# Reshaping a nanobody against a MarR family regulator

The starting design is a nanobody that lies against helices of a MarR family transcriptional regulator from Streptomycetaceae. Every structure and every change in binding described here is a prediction, not a measurement.

Target: MSSVTETALTARWVAVTRACAQINQAAERVLSERHGLCASAFEIMDVMARADGWIRAGELSSRASRSQPQVSRLLAQMVGAGYAERKPCSSDRRGFDVRLTPSGRELFSRSVDTMEAVLQEVAESSPEVRDVMGLTVTRE

Starting nanobody: EVQLVESGGGVVQPGGSLRLSCVASRIDVSKSMMAWYRQTPGNQRDWLATITSRGKLMYADSVKGRFTVSRDNAKNTVYLQMNSLRPEDTALYYCRDEIFNYWGQGTLVTVSS

Predicted complex (target, then binder):
């Protein structure tokens, strides 16, 4: 393939980056204002919710692609707020298993509803977002 | 410039009703995610209700069943119908475009006997 293909990839990467920035600006603002969540907290809750039970804190950091100190800080905040709980791992004295509490699951569920609404609105208002995501948006 | 202008605030007795209006300029409310917020002194603005471009309605638990958000596309206006008002509903009420982050100046609602 020619050098045109490499130029097209750079242009596509720029378009993807701009589309992500548009989504993230709206999502972060609305999540924070409605639910008191940053995007990183939402991602961590998503990983815990999908685990359907207890998950190792180290695995959580890896799956969320976030630093271990950042995940530890966010988990501590969630535990203090009653949205997550942790227990010592029996096989690793310094490790913890974590999960969402029932109130944490309710918060996450409302946050998903919010995120879906935001994503739909951004996609409908931004041809660049639609193009990058491969979406066709039909409005009546 | 985008402008959002709220009106309809005033003084009302507990149990009363009030309808707030938000007239928009240079944005089309029928294609927007429009919301109502309120603020009491010393606190952050609290989300109350949203109407999406597709007409989906979303409400905070504190007002569900008492408040109704709607719009009139011909007038480019969003409404908040407030029923069964309580003293704790006393606040400055704001209209907002949630995606592009435009705010109105607010309209004051006072619920007192």
């Amino acid at each position: 393939m020619s050098s045109v293909t490499e130029t097209a990839l750079t242009a596509r990467w720029v378009a993807v980056t701009r589309a992500c920035a548009q989504i993230n600006q709206a999502a972060e603002r609305v999540l924070s204002e409605r639910h008191g969540l940053c995007a990183s907290a939402f991602e961590i809750m998503d990983v815990m919710a999908r685990a359907d039970g207890w998950i190792r804190a180290g695995e959580l950091s890896s799956r969320a692609s976030r630093s271990q100190p950042q995940v530890s800080r966010l988990l501590a905040q969630m535990v203090g707020a009653g949205y997550a709980e942790r227990k010592p791992c029996s096989s690793d004295r310094r490790g913890f298993d974590v999960r969402l509490t029932p109130s944490g699951r309710e918060l996450f569920s409302r946050s998903v509803d919010t995120m879906e609404a935001v994503l739909q609105e951004v996609a409908e208002s931004s041809p660049e977002v639609r193009d990058v995501m491969g979406l066709t948006v039909t409005r009546e | 410039e985008v402008q959002l202008v709220e009106s309809g605030g005033g003084v009302v007795q507990p149990g009363g009703s009030l309808r707030l209006s938000c007239v928009a300029s240079r944005i089309d409310v029928s294609k927007s995610m429009m919301a109502w917020y309120r603020q009491t002194p010393g606190n952050q603005r609290d989300w109350l209700a949203t109407i999406t471009s597709r007409g989906k309605l979303m409400y905070a638990d504190s007002v569900k069943g008492r408040f109704t958000v709607s719009r009139d596309n011909a007038k480019n206006t969003v409404y908040l119908q407030m029923n069964s008002l309580r003293p704790e509903d006393t606040a400055l009420y704001y209209c907002r475009d949630e995606i592009f982050n435009y705010w109105g100046q607010g309209t004051l609602v006072t619920v007192s006997s």

Numbering is sequential along each chain, not by an antibody scheme. The nanobody's CDR3 loop reaches the target's R29, E33 and R34, while CDR1 and CDR2 face the helix bearing E121. Each mutant is compared with the parent, the best design so far.

## T50->Y

The binder's T50, in CDR2, hydrogen bonds to the target's R34. Suppose it becomes tyrosine: what happens to binding?

It would probably weaken. No reliable pose emerges, perhaps because the ring is too large for this spot.

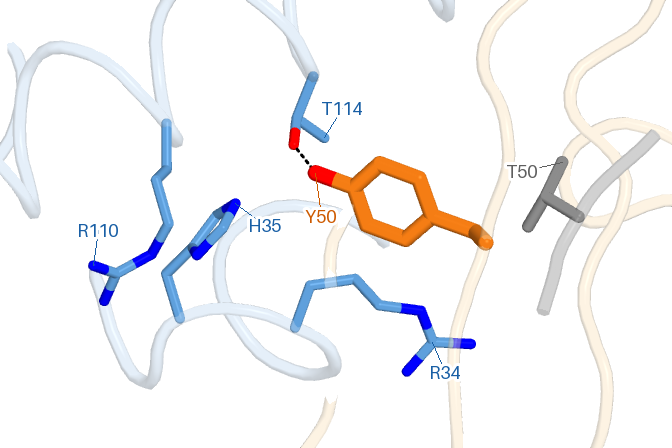
T50->Y near the target's R34 and T114, with the old side chain gray, the new one orange and target residues blue. Here and below, any dashes link polar atoms that lie close in one sampled model; a bond that most other predictions lack is treated as absent in the text.

## T52->D

T52, in CDR2, only grazes the target's E121. Is aspartate here bad news?

It is predicted to be neither good nor bad, though the pose is uncertain and offers no explanation. T52 stays.

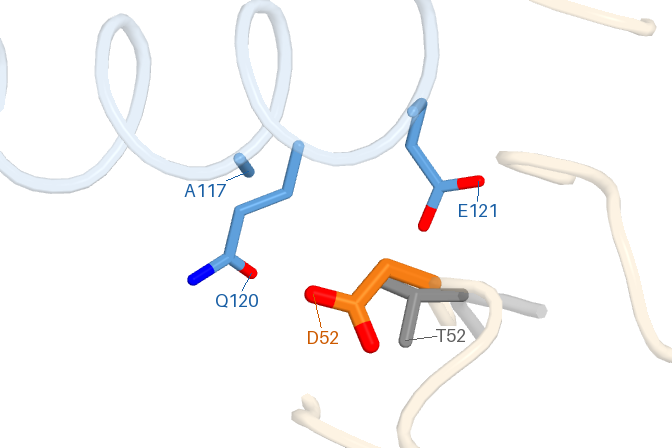
T52->D near the target's A117, Q120 and E121.

## R54->Y

R54, in CDR2, rests against the target's Q120 and E124, forming a salt bridge with the latter. Does tyrosine outperform it?

Yes, in the prediction, and this mutant becomes the parent. Y54 gives up the salt bridge but still lies against Q120. A flat ring may cover this surface better than a flexible arginine.

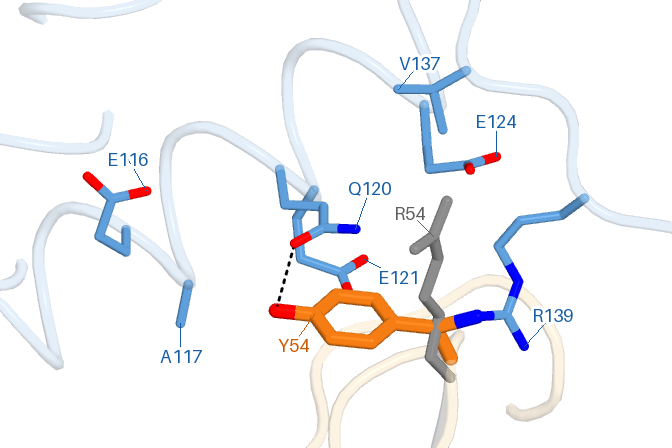
R54->Y near the target's Q120, E121 and E124.

## S53->N

S53, in CDR2, makes side-chain and backbone hydrogen bonds with the target's E121. What if it becomes asparagine?

Binding would likely weaken greatly, and no convincing pose remains. Asparagine can also hydrogen bond, but its extra length may spoil a close fit.

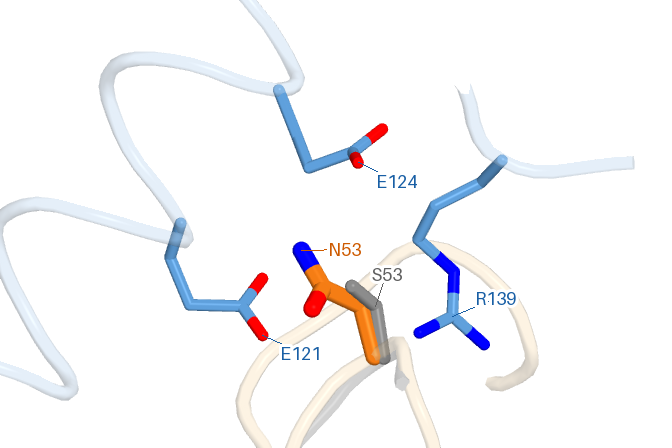
S53->N, overlaid on the parent's pose, near the target's E121 and E124.

## S53->T/Y54->R/I99->L

The binder's S53 holds the target's E121, and Y54 covers Q120. I99, in CDR3, nestles against V118, E121 and V122 and has a backbone hydrogen bond with R29. Do these three replacements spell trouble?

Yes, predicted binding falls sharply, with no dependable pose. Restoring R54 undoes an earlier gain, but the blame cannot be divided among the three.

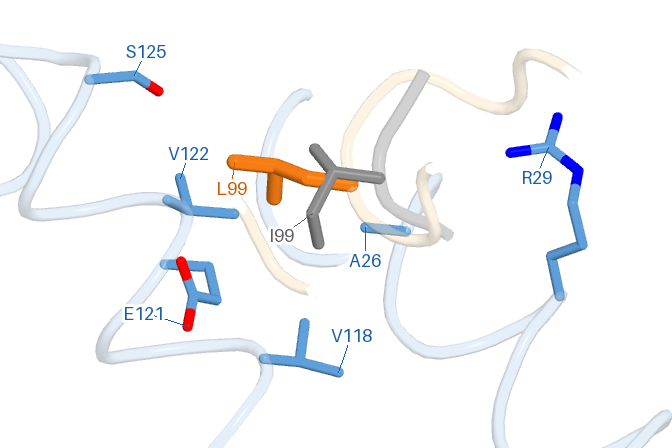
I99->L near the target's V118, E121 and V122.

## M33->Y

M33, in CDR1, lies against the target's A117, V118 and E121. Does the tyrosine mutant beat the parent?

No, it is predicted to bind far worse and cannot be placed with confidence. A rigid ring probably cannot follow the contour that flexible methionine fits.

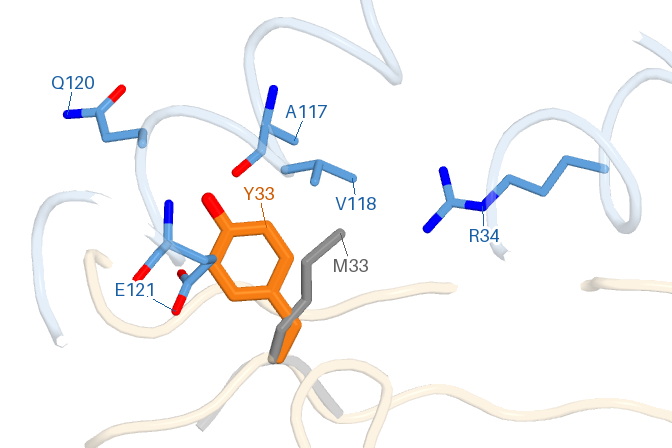
M33->Y, overlaid on the parent's pose, near the target's A117, V118 and E121.

## S53->L

Suppose leucine replaces S53, the hydrogen-bonding partner of the target's E121. What follows?

Binding would probably be much weaker, and the pose is unresolved. Leucine adds bulk and has no hydroxyl for the carboxylate. Like asparagine, it may simply be too big.

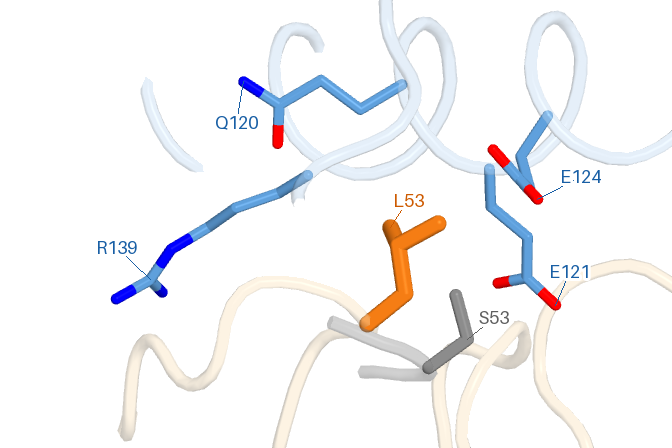
S53->L near the target's Q120, E121 and E124.

## S32->G/S53->N/N101->F

S32, in CDR1, brushes the target's E121, which S53 holds. N101, in CDR3, rests on R29. Is replacing all three harmful?

Yes, very much so in the prediction, which finds no reliable pose. S53->N was damaging alone and could account for this, so we learn little about the others.

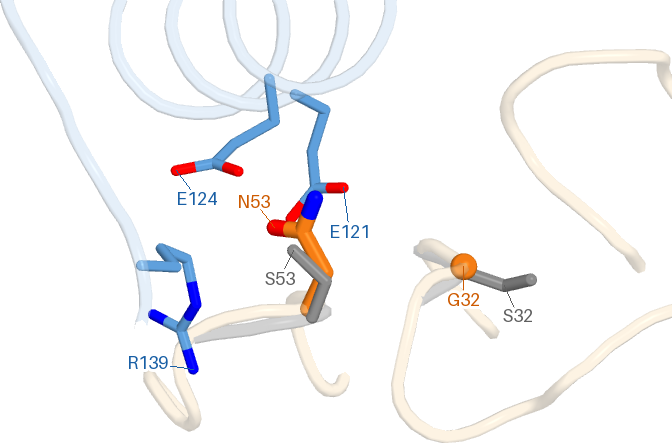
S53->N and S32->G, overlaid on the parent's pose, near the target's E121 and E124.

## Y54->N/G55->P/E98->W

Y54 covers the target's Q120, and its neighbour G55 has no lasting contact. E98, in CDR3, has a salt bridge with R34 and a backbone hydrogen bond with R29. Does this mutant outdo the parent?

No, its computed binding is far poorer and its placement uncertain. Losing the ring, stiffening CDR2 with proline and removing a charge pair could each contribute.

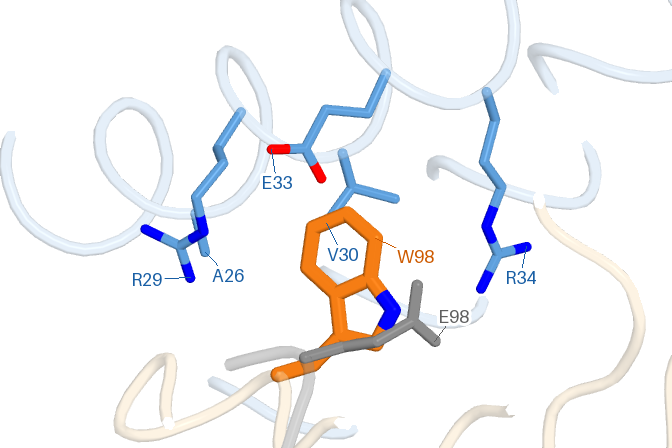
E98->W, overlaid on the parent's pose, near the target's R29, E33 and R34.

## M33->L/K56->R/N101->D

M33 sits against the target's A117, V118 and E121, K56 in CDR2 skims D113, and N101 rests on R29. What would changing them together do?

It would likely weaken binding severely, and no trustworthy pose appears. Branched leucine may fit less well than methionine, but this mutant cannot single out a cause.

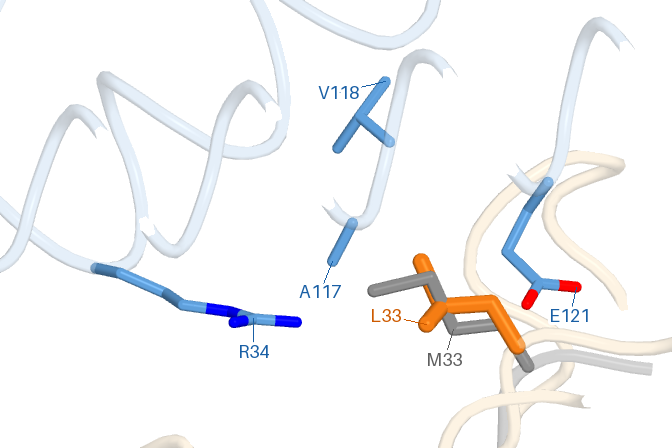
M33->L near the target's A117, V118 and E121.

## R96->Y

R96, in CDR3, forms a salt bridge with the target's E33 but sits near the likewise positive R29. Is tyrosine a setback?

Predicted binding hardly changes, so R96 stays. Y96 just reaches R29, and the binder's M58 gains contact with R34. Losing an attraction and a repulsion together may roughly cancel out.

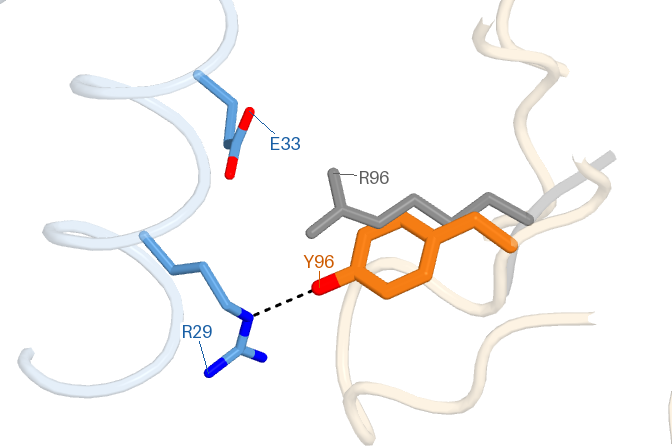
R96->Y near the target's R29 and E33.

## N101->D

N101 rests on the target's R29. Does aspartate, this time alone, outperform the parent?

Yes, it is expected to bind better and is carried forward. D101 keeps the contact and adds a salt bridge with R29, a plausible source of the gain, while the binder's M58 meets R34. The earlier loss with M33->L/K56->R/N101->D therefore probably came from the other replacements.

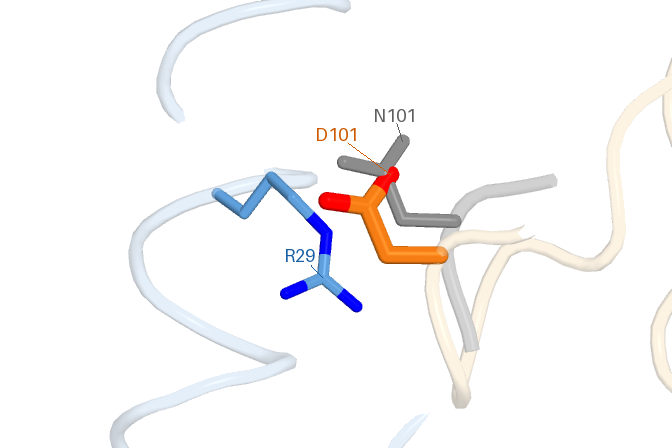
N101->D near the target's R29.

## K56->L

K56 makes only glancing contact with the target's D113. Suppose leucine takes its place: what then?

Binding would probably drop steeply. L56 has no lasting contact, the binder's Y37 loses its hydrogen bond to E33, and M58 leaves R34 and A117. The binder's D61 gains a salt bridge with R110 but nears the negative E106. The interface seems to shift, although lysine's faint contact does not explain why.

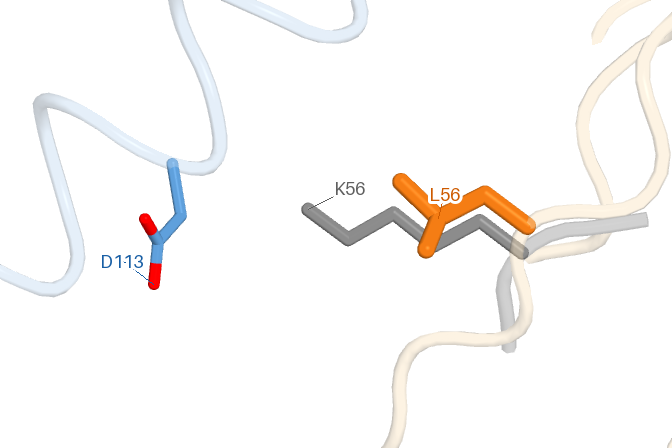
K56->L near the target's D113.

## T50->A/F100->K/D101->G

T50 hydrogen bonds to the target's R34, F100 in CDR3 leans on S125, and D101 pairs with R29. Is giving these up bad news?

No, predicted binding improves greatly, and this is the new parent. Yet A50 merely brushes R34, and K100 and G101 scarcely reach R29. The binder's M33 gains contact with V30 and a backbone hydrogen bond with E121, while Y37 trades its hydrogen bond to E33 for packing. Y54 loses contact with E121, and E98 its backbone bond with R29.

Smaller side chains at 50 and 101 may let the binder settle differently, but no single replacement can take the credit.

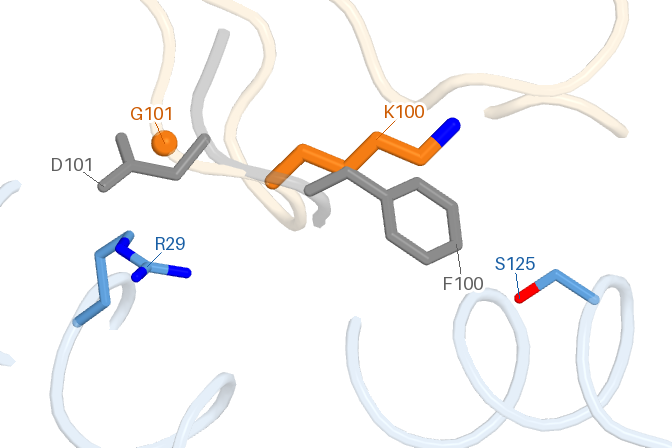
F100->K and D101->G near the target's R29 and S125.

## M33->V

M33 now touches the target's V30 and E121, with a backbone hydrogen bond to the latter. Does valine do better?

No, it is modelled as far worse, without a credible pose. Valine is probably too short, and the tyrosine result suggests that shape matters as well as reach.

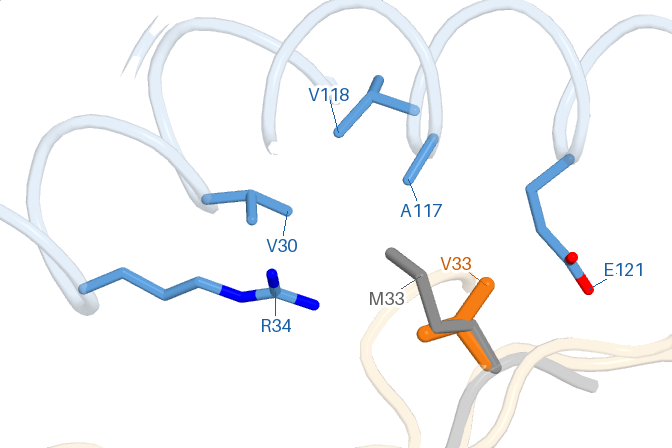
M33->V, overlaid on the parent's pose, near the target's V30, V118 and E121.

## E98->W

E98 lies against the target's V30 and pairs with R34. What if tryptophan alone is introduced here?

Binding would likely be much weaker. W98 touches V30 and R34 and hydrogen bonds to E33, and the binder's S30 and Y37 gain hydrogen bonds with R139 and E33. But the salt bridge goes, M33 leaves V30 and M58 leaves D113. The new contacts apparently cannot repay those losses.

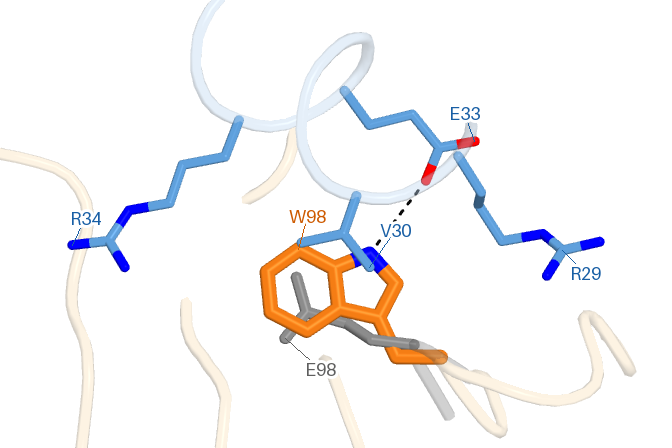
E98->W near the target's V30, E33 and R34.

## S30->T/S53->T/Y54->F

S30, in CDR1, has no lasting contact, while S53 holds the target's E121 and Y54 covers Q120. Do these three conservative replacements hurt?

Yes, predicted binding is far worse, and no reliable pose is found. Threonine's extra methyl at 53 is a suspect, given the other results there, but it is never tested alone.

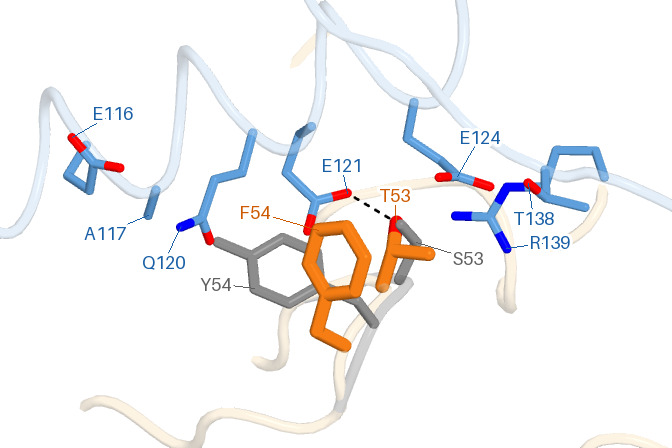
Y54->F and S53->T near the target's Q120, E121 and E124.

## G101->L

G101 is only just in touch with the target's R29. Does leucine outperform it?

No, it is expected to bind far worse, and its pose is unclear. Leucine lacks both glycine's backbone freedom and aspartate's attraction to R29, which may explain the loss.

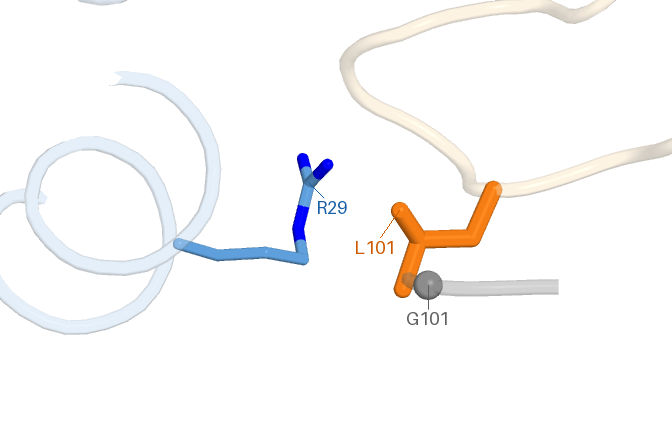
G101->L near the target's R29.

## What this target wants from a binder

The best design carries T50->A/R54->Y/F100->K/N101->G. It is predicted to bind far better than the starting nanobody, with a confidently modelled interface.

Final nanobody: EVQLVESGGGVVQPGGSLRLSCVASRIDVSKSMMAWYRQTPGNQRDWLAAITSYGKLMYADSVKGRFTVSRDNAKNTVYLQMNSLRPEDTALYYCRDEIKGYWGQGTLVTVSS

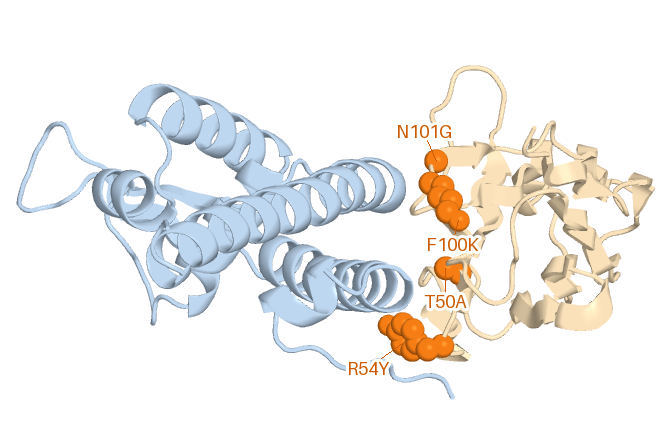
The final complex, with the target pale blue, the binder pale orange and side chains that differ from the start as orange spheres.

Around the target's E121, the predictions favor small, hydrogen-bonding serine at binder position 53 and long, flexible methionine at 33, with tyrosine at 54 covering Q120. They also favor glutamate at 98 to pair with the target's R34, and keeping lysine at 56 despite its slight contact.

The binder's Y37, W47, M58 and I99 supply further packing, though none is tested alone. R96 pairs with the target's E33, but tyrosine does about as well. At 101, aspartate beats asparagine, and glycine is favored as part of a set with A50 and K100.

The predictions argue against larger side chains at 53, a ring or a short branched residue at 33, tyrosine at 50, tryptophan at 98 and leucine at 56 or 101. Close fit seems to count for more than added bulk or the number of salt bridges.